How can a nanobody grip a site that combines oily and aromatic side chains on β-strands with flexible, charged loops? It must shield the nonpolar surface from water while giving nearby charges and backbone groups suitable partners. The target here is an Imm33-like domain-containing protein from Mycobacteriales, possibly just one domain of it.

Target sequence: MWYQREVADSVGLAAELDFPRYDQYAMTCERFASADTVLMHRYAHEEDQSGWYIGYPGDDHDHDEAQLHHAYLYELAVAKPAIIGFLALPPDCSVLVGGGAPLVVRHREPLPVREGSLLATMFGDDQTP

Starting nanobody: QVQLVESGGGLVQAGGSLRLSCAASGRTISYDIMAWFRQAPGKEREFVAAVLLKDVTNYADSVKGRFTISRDNAKNTVFLQMNSLKPEDTAVYYCAAKPFGPLSRSEPEYDYWGQGTQVTVSS

Predicted starting complex, target first:
Amino acid sequence: MWYQREVADSVGLAAELDFPRYDQYAMTCERFASADTVLMHRYAHEEDQSGWYIGYPGDDHDHDEAQLHHAYLYELAVAKPAIIGFLALPPDCSVLVGGGAPLVVRHREPLPVREGSLLATMFGDDQTP
Amino acid sequence: QVQLVESGGGLVQAGGSLRLSCAASGRTISYDIMAWFRQAPGKEREFVAAVLLKDVTNYADSVKGRFTISRDNAKNTVFLQMNSLKPEDTAVYYCAAKPFGPLSRSEPEYDYWGQGTQVTVSS
Repeated sequence: MWYQREVADSVGLAAELDFPRYDQYAMTCERFASADTVLMHRYAHEEDQSGWYIGYPGDDHDHDEAQLHHAYLYELAVAKPAIIGFLALPPDCSVLVGGGAPLVVRHREPLPVREGSLLATMFGDDQTP
Repeated sequence: QVQLVESGGGLVQAGGSLRLSCAASGRTISYDIMAWFRQAPGKEREFVAAVLLKDVTNYADSVKGRFTISRDNAKNTVFLQMNSLKPEDTAVYYCAAKPFGPLSRSEPEYDYWGQGTQVTVSS
């Protein structure tokens, strides 16, 4: 909760935290486990669905059901702990996680990382060479 | 507020190659998903290829192995290398951009479009 709050605050979303339960489902793909970088995107959600897709960024999840399946959030979080900080971001957020500083987009707009925030401290500014 | 301008189209014989370019201006496209679509006369616009990251690409089955999408973020430009061209590749080719998010082959997901460049492959 503290970590997720600080991550959300880093991109100006601390007032809109939307905590999932780890026993909710997320959508994932067969390439999730092997991917160095994953895409997270949160759809509108209810009940047993967290709203999260968490998987390989290159899959066309609109058109290939054979590559997509449900998993509990806790299974994905254990497999790739780097996603944990972002799980309380509100619907219509997208995050690119792994390989470097995360990119966060909401409502189709990149969200700047606030100076002095947790993400700025952990990863530095993306525009730093 | 990005403007996309395609270039590199033309007439080529079957089996030949062309390289299309898509120059972006107004803002950087470094974090956008960039794609190529094409439209043959009398047909609907169809997906060709998309790139998010250097090693993260997606291709329509009909072009896989023959076409390569790439980007040069320093030049704010996207390329489509088209090899082993066939008459069925004849179309207007469009560059398109959407913000980072779920990759999609679906035309309505793309916010910005170029004017198109004609590719004609003769038999």

All structures and binding outcomes are predictions from modeled interfaces, not measurements. Numbering runs sequentially along each chain and follows no antibody scheme. Mutations are always in the binder, and each design is compared with the parent, the best design so far.

## Design 1

Q: Binder V56 in CDR2 rests against target P57. What does V56I do?

A: Predicted binding is improved, and this becomes the parent. I56 reaches target G58 and D59 as well as P57, so its extra carbon probably covers more of the loop. Binder R105 also switches its salt bridge from target D60 to D62.

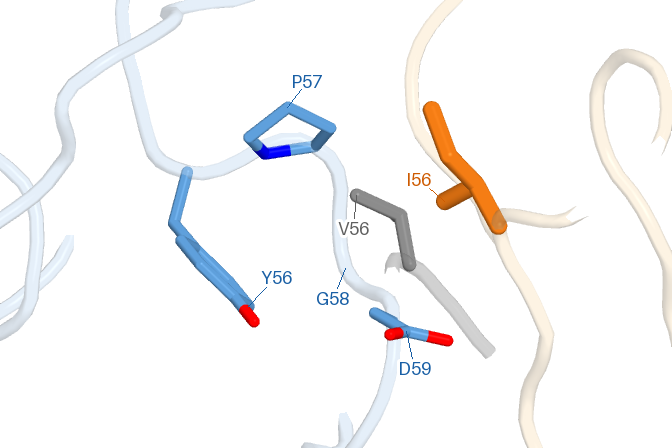
V56I beside target Y56, P57, G58 and D59, with the old side chain gray, the new one orange and target residues blue. In every panel, a dashed line is a polar contact in that particular model; some don't hold up in repeat predictions, and the text doesn't count them.

## Design 2

Q: Binder Y31 in CDR1 contacts target L103, P110 and P129, while G101 in CDR3 grazes target L39, H41 and S94. What follows from Y31I/G101P?

A: Predicted affinity decreases sharply, and no reliable pose emerges. Losing the broad aromatic ring or constraining the glycine backbone could each be responsible.

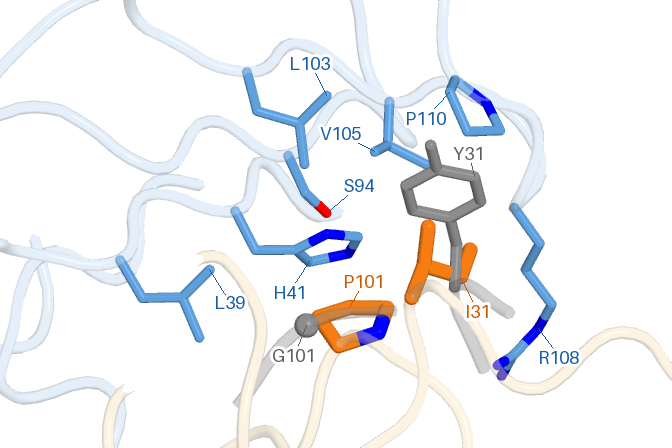
Y31I/G101P with target L39, H41, S94, L103, V105, R108 and P110.

## Design 3

Q: Binder P102 in CDR3 lies against target L39, H41 and Y53. How does P102S fare?

A: It is predicted to be very harmful, and the binder cannot be placed with confidence. Serine probably supplies neither proline's nonpolar surface nor its hold on the loop's shape.

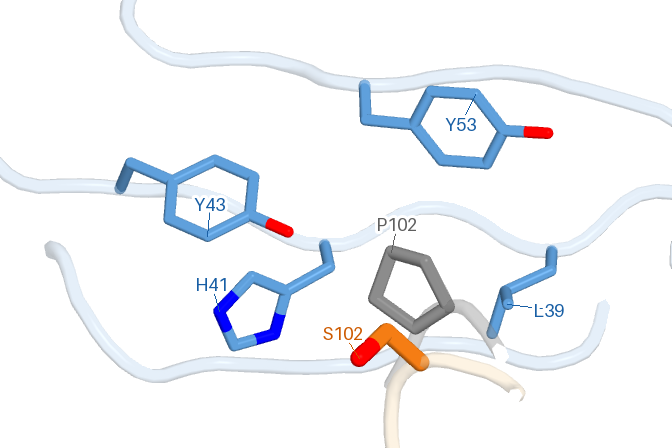
P102S with target L39, H41, Y43 and Y53.

## Design 4

Q: Binder P102 meets target L39, H41 and Y53, and D111 in CDR3 forms a salt bridge with target R108. What about P102L/D111R?

A: Predicted binding is reduced. The pose shifts, and L102 adds target Y43 and H61 to proline's contacts. However, R111 puts a positive charge near R108, which also loses its salt bridge with binder D32. Repulsion is a plausible cause, though the leucine may contribute.

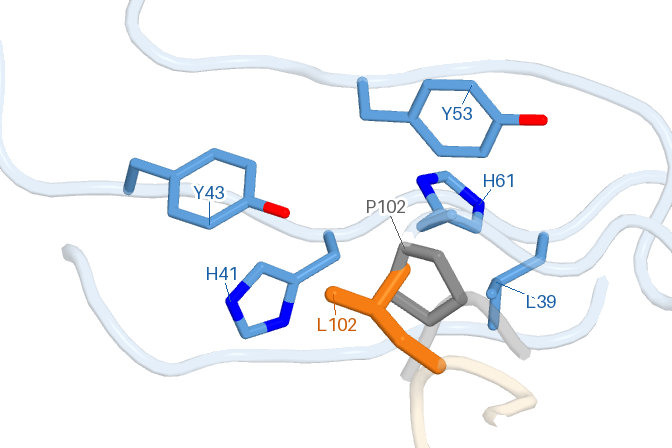
P102L with target L39, H41, Y43, Y53 and H61.

## Design 5

Q: At the base of CDR3, binder A97 brushes target R108 and Y112 leans on it. What is expected of A97K/Y112E?

A: The pair is predicted to diminish binding. Neither new residue holds a steady target contact, and binder R27 and D32 lose touch with R108. The arrangement around that arginine appears disrupted, by either mutation or both.

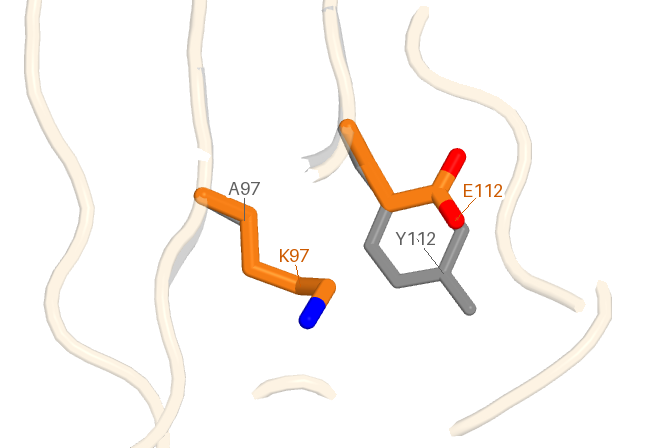
A97K/Y112E, with the old binder overlaid on the new pose and no target residue near enough to draw.

## Design 6

Q: Binder G101 only skims target L39, H41 and S94. What happens with G101F?

A: Predicted affinity falls steeply, with no dependable pose. Both designs that replace this glycine end this way, suggesting that the position has little room or needs glycine's backbone freedom.

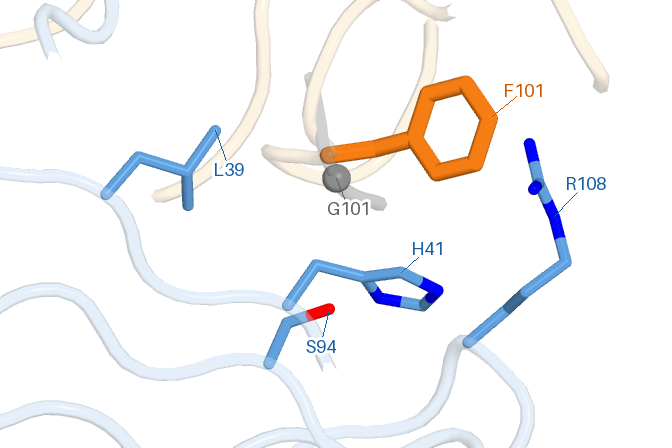
G101F with target L39, H41, S94 and R108.

## Design 7

Q: In CDR3, binder F100 sits on target L39, S94, L103 and V105, with a backbone hydrogen bond to S94. Binder S106 has no lasting target contact. What does F100L/S106R bring?

A: The pair is predicted to boost binding, and both mutations join the parent. L100 keeps the hydrogen bond and trades target L103 for L96, which binder L52 and L53 now touch too. R106 lies against target D62, while binder R105 loses its salt bridge there. Leucine may fit the oily patch better, and arginine may suit the acidic loop, but their effects cannot be separated.

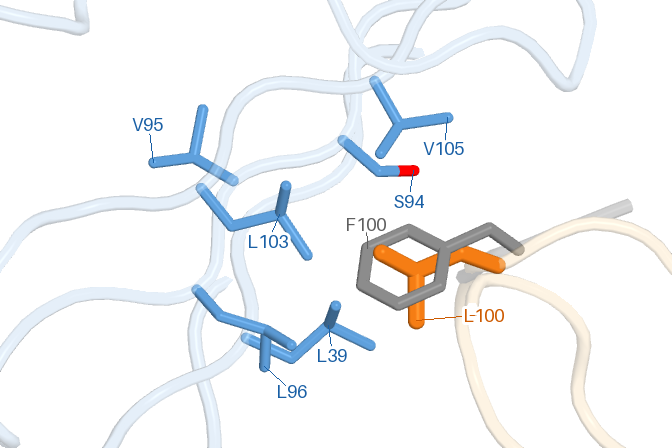
F100L with target L39, S94, V95, L96, L103 and V105.

## Design 8

Q: Binder L52 in CDR2 spans target P57 and L96. What is the effect of L52G?

A: Predicted binding is greatly reduced. G52 makes no stable target contact, and binder L100 loses target L96 too. The leucine probably links the packing on the loop to that on the strands.

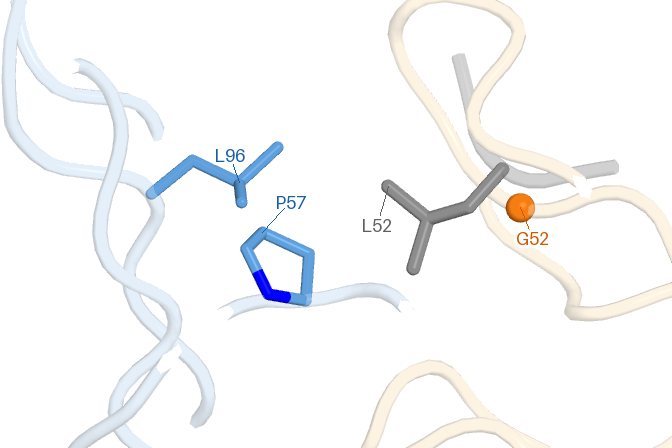
L52G with target P57 and L96.

## Design 9

Q: Binder L100 nestles against target L39, S94, L96 and V105, its backbone hydrogen-bonded to S94. How does L100Y compare?

A: Predicted affinity decreases markedly. Y100 gains target V95 and a hydrogen bond to the backbone of target L103, but gives up L39 and the bond to S94. Earlier parents accommodated phenylalanine, so the hydroxyl, more than the ring alone, may pull the residue out of place.

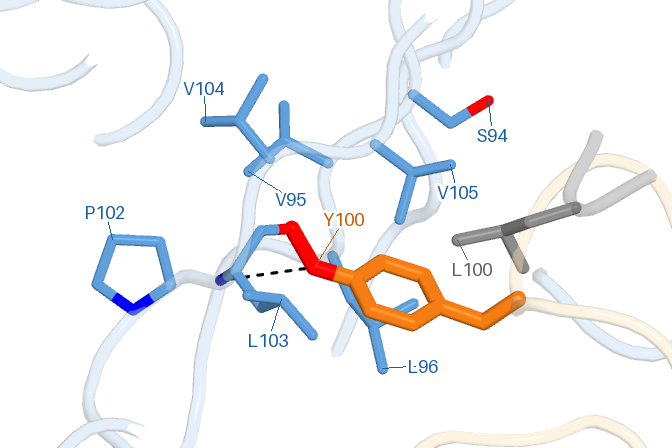
L100Y with target S94, V95, L96, P102, L103, V104 and V105.

## Design 10

Q: Binder Y31 covers target L103, V105, P110 and P129, and binder D111 pairs with target R108. What comes of Y31K/D111A?

A: Together they are predicted to be harmful. K31 retains only target L103, A111 scarcely reaches R108, and binder D32 loses its salt bridge there. Lost packing and lost charge pairing could both matter.

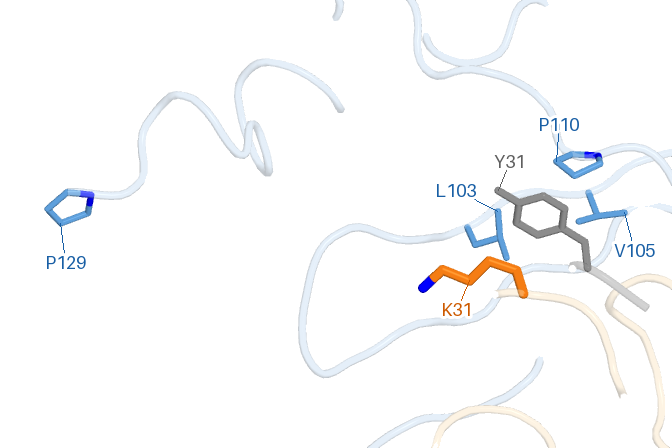
Y31K with target L103, V105, P110 and P129.

## Design 11

Q: In CDR3, binder L103 contacts target G58 and D59 and shares a backbone hydrogen bond with H61. Binder E109 sits near the like-charged target D62. What does L103I/E109K do?

A: Predicted binding is reduced. K109 forms a salt bridge with D62, but binder R105 loses its own with target D60. I103 keeps G58, while its backbone bond moves to target P57. Branching closer to the backbone may reseat the loop, although the lysine could also be responsible.

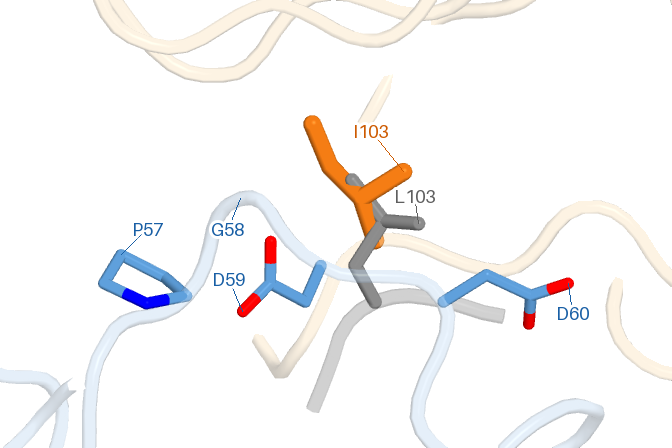
L103I with target P57, G58, D59 and D60.

## Design 12

Q: Binder L103 lies along target G58 and D59, its backbone bonded to H61. What results from L103E?

A: Predicted affinity decreases. The pose moves, E103 touches target H63 instead, and binder L52 and L100 leave target L96. A negative charge is probably unwelcome beside such an acidic loop.

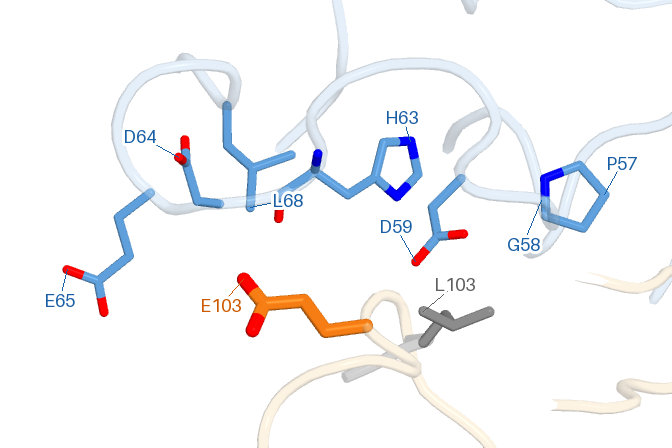
L103E with target P57, G58, D59, H63, D64, E65 and L68.

## Design 13

Q: Binder L103 engages target G58, D59 and H61, whereas nearby binder E107 has no consistent target contact. What about L103I/E107S?

A: This pair is predicted to diminish binding. I103 merely grazes target P57, S107 finds no steady partner, and binder R105 loses its backbone bond to target D60. The resemblance to design 11 casts suspicion on isoleucine without isolating it.

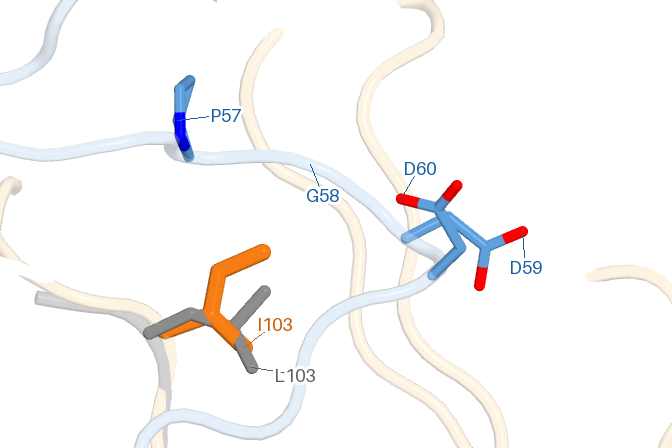
L103I with target P57, G58, D59 and D60.

## Design 14

Q: Binder P102 now rests on target H41, Y43, Y53 and H61, next to binder L103 on target G58 and D59. How does P102S/L103I fare?

A: Predicted binding is severely reduced. In a shifted pose, S102 has no lasting target contact, I103 moves to target Y53, and binder L100 loses its bond to target S94. P102S alone was similarly damaging in an earlier parent, so it may explain much of the drop.

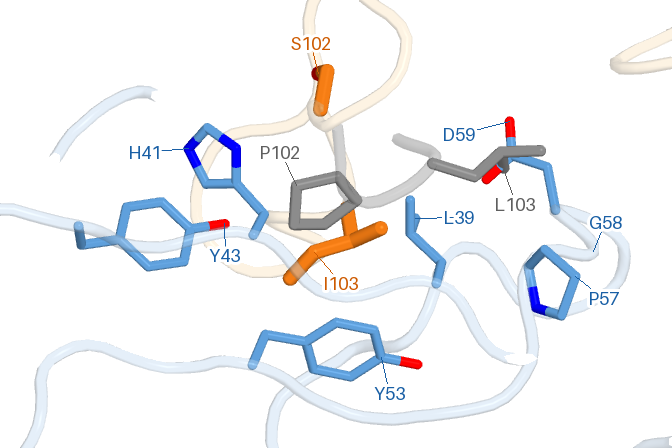
P102S/L103I with target L39, H41, Y43, Y53, P57, G58 and D59.

## Design 15

Q: Binder P102 sits among the rings of target H41, Y43, Y53 and H61. What is the outcome of P102F?

A: It is predicted to be strongly harmful. F102 touches target L39, Y53 through P57, and H61, but abandons H41 and Y43. Binder R27 and D32 also lose target R108. With serine and leucine designs faring poorly too, proline's compact, rigid shape seems to matter more than broad contact.

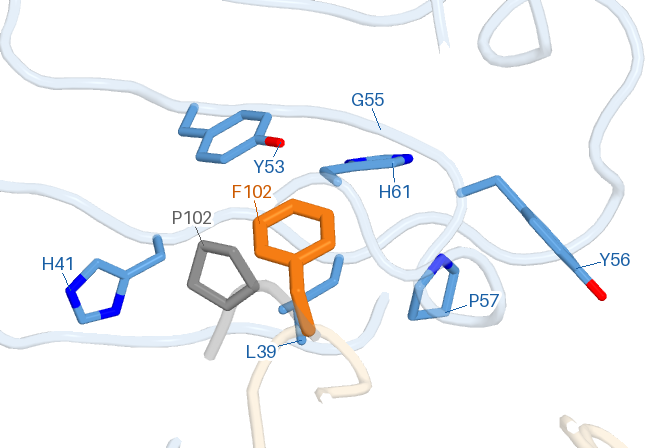
P102F with target L39, H41, Y53, G55, Y56, P57 and H61.

## What the target wants

The best design overall is design 7, carrying V56I/F100L/S106R. Its predicted binding is much improved over the start, and its modeled interface is moderately confident.

Final nanobody: QVQLVESGGGLVQAGGSLRLSCAASGRTISYDIMAWFRQAPGKEREFVAAVLLKDITNYADSVKGRFTISRDNAKNTVFLQMNSLKPEDTAVYYCAAKPLGPLSRREPEYDYWGQGTQVTVSS

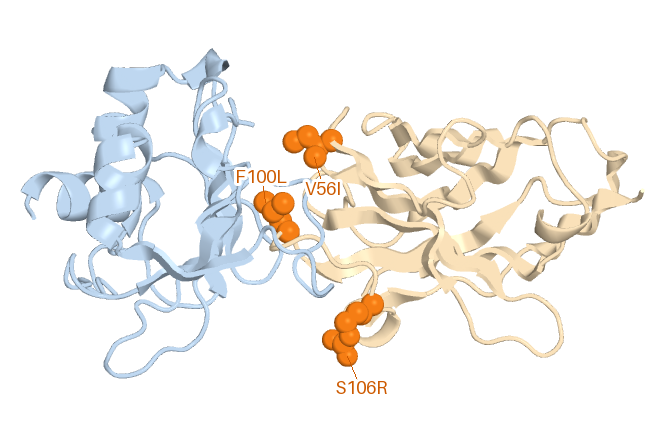
The final complex, with the target pale blue, the binder pale orange and side chains that differ from the start as orange spheres.

On the target's strands, the predictions favor nonpolar packing: binder L100 on target L39, L96 and V105, binder L52 between target L96 and P57, and binder P102 against target H41, Y43 and Y53, with glycine kept at binder 101. Along the target's acidic loop, they favor binder I56 and L103 for packing, and binder R105 and R106 near target D60 and D62. Evidence from paired mutations also supports keeping binder Y31 on target L103 and P110, and binder D111 and Y112 at target R108.

The predictions disfavor tyrosine at binder 100, replacing G101 or P102, stripping the side chain from binder 52, and glutamate at binder 103. More tentatively, they argue against isoleucine at binder 103 and an added positive charge facing target R108.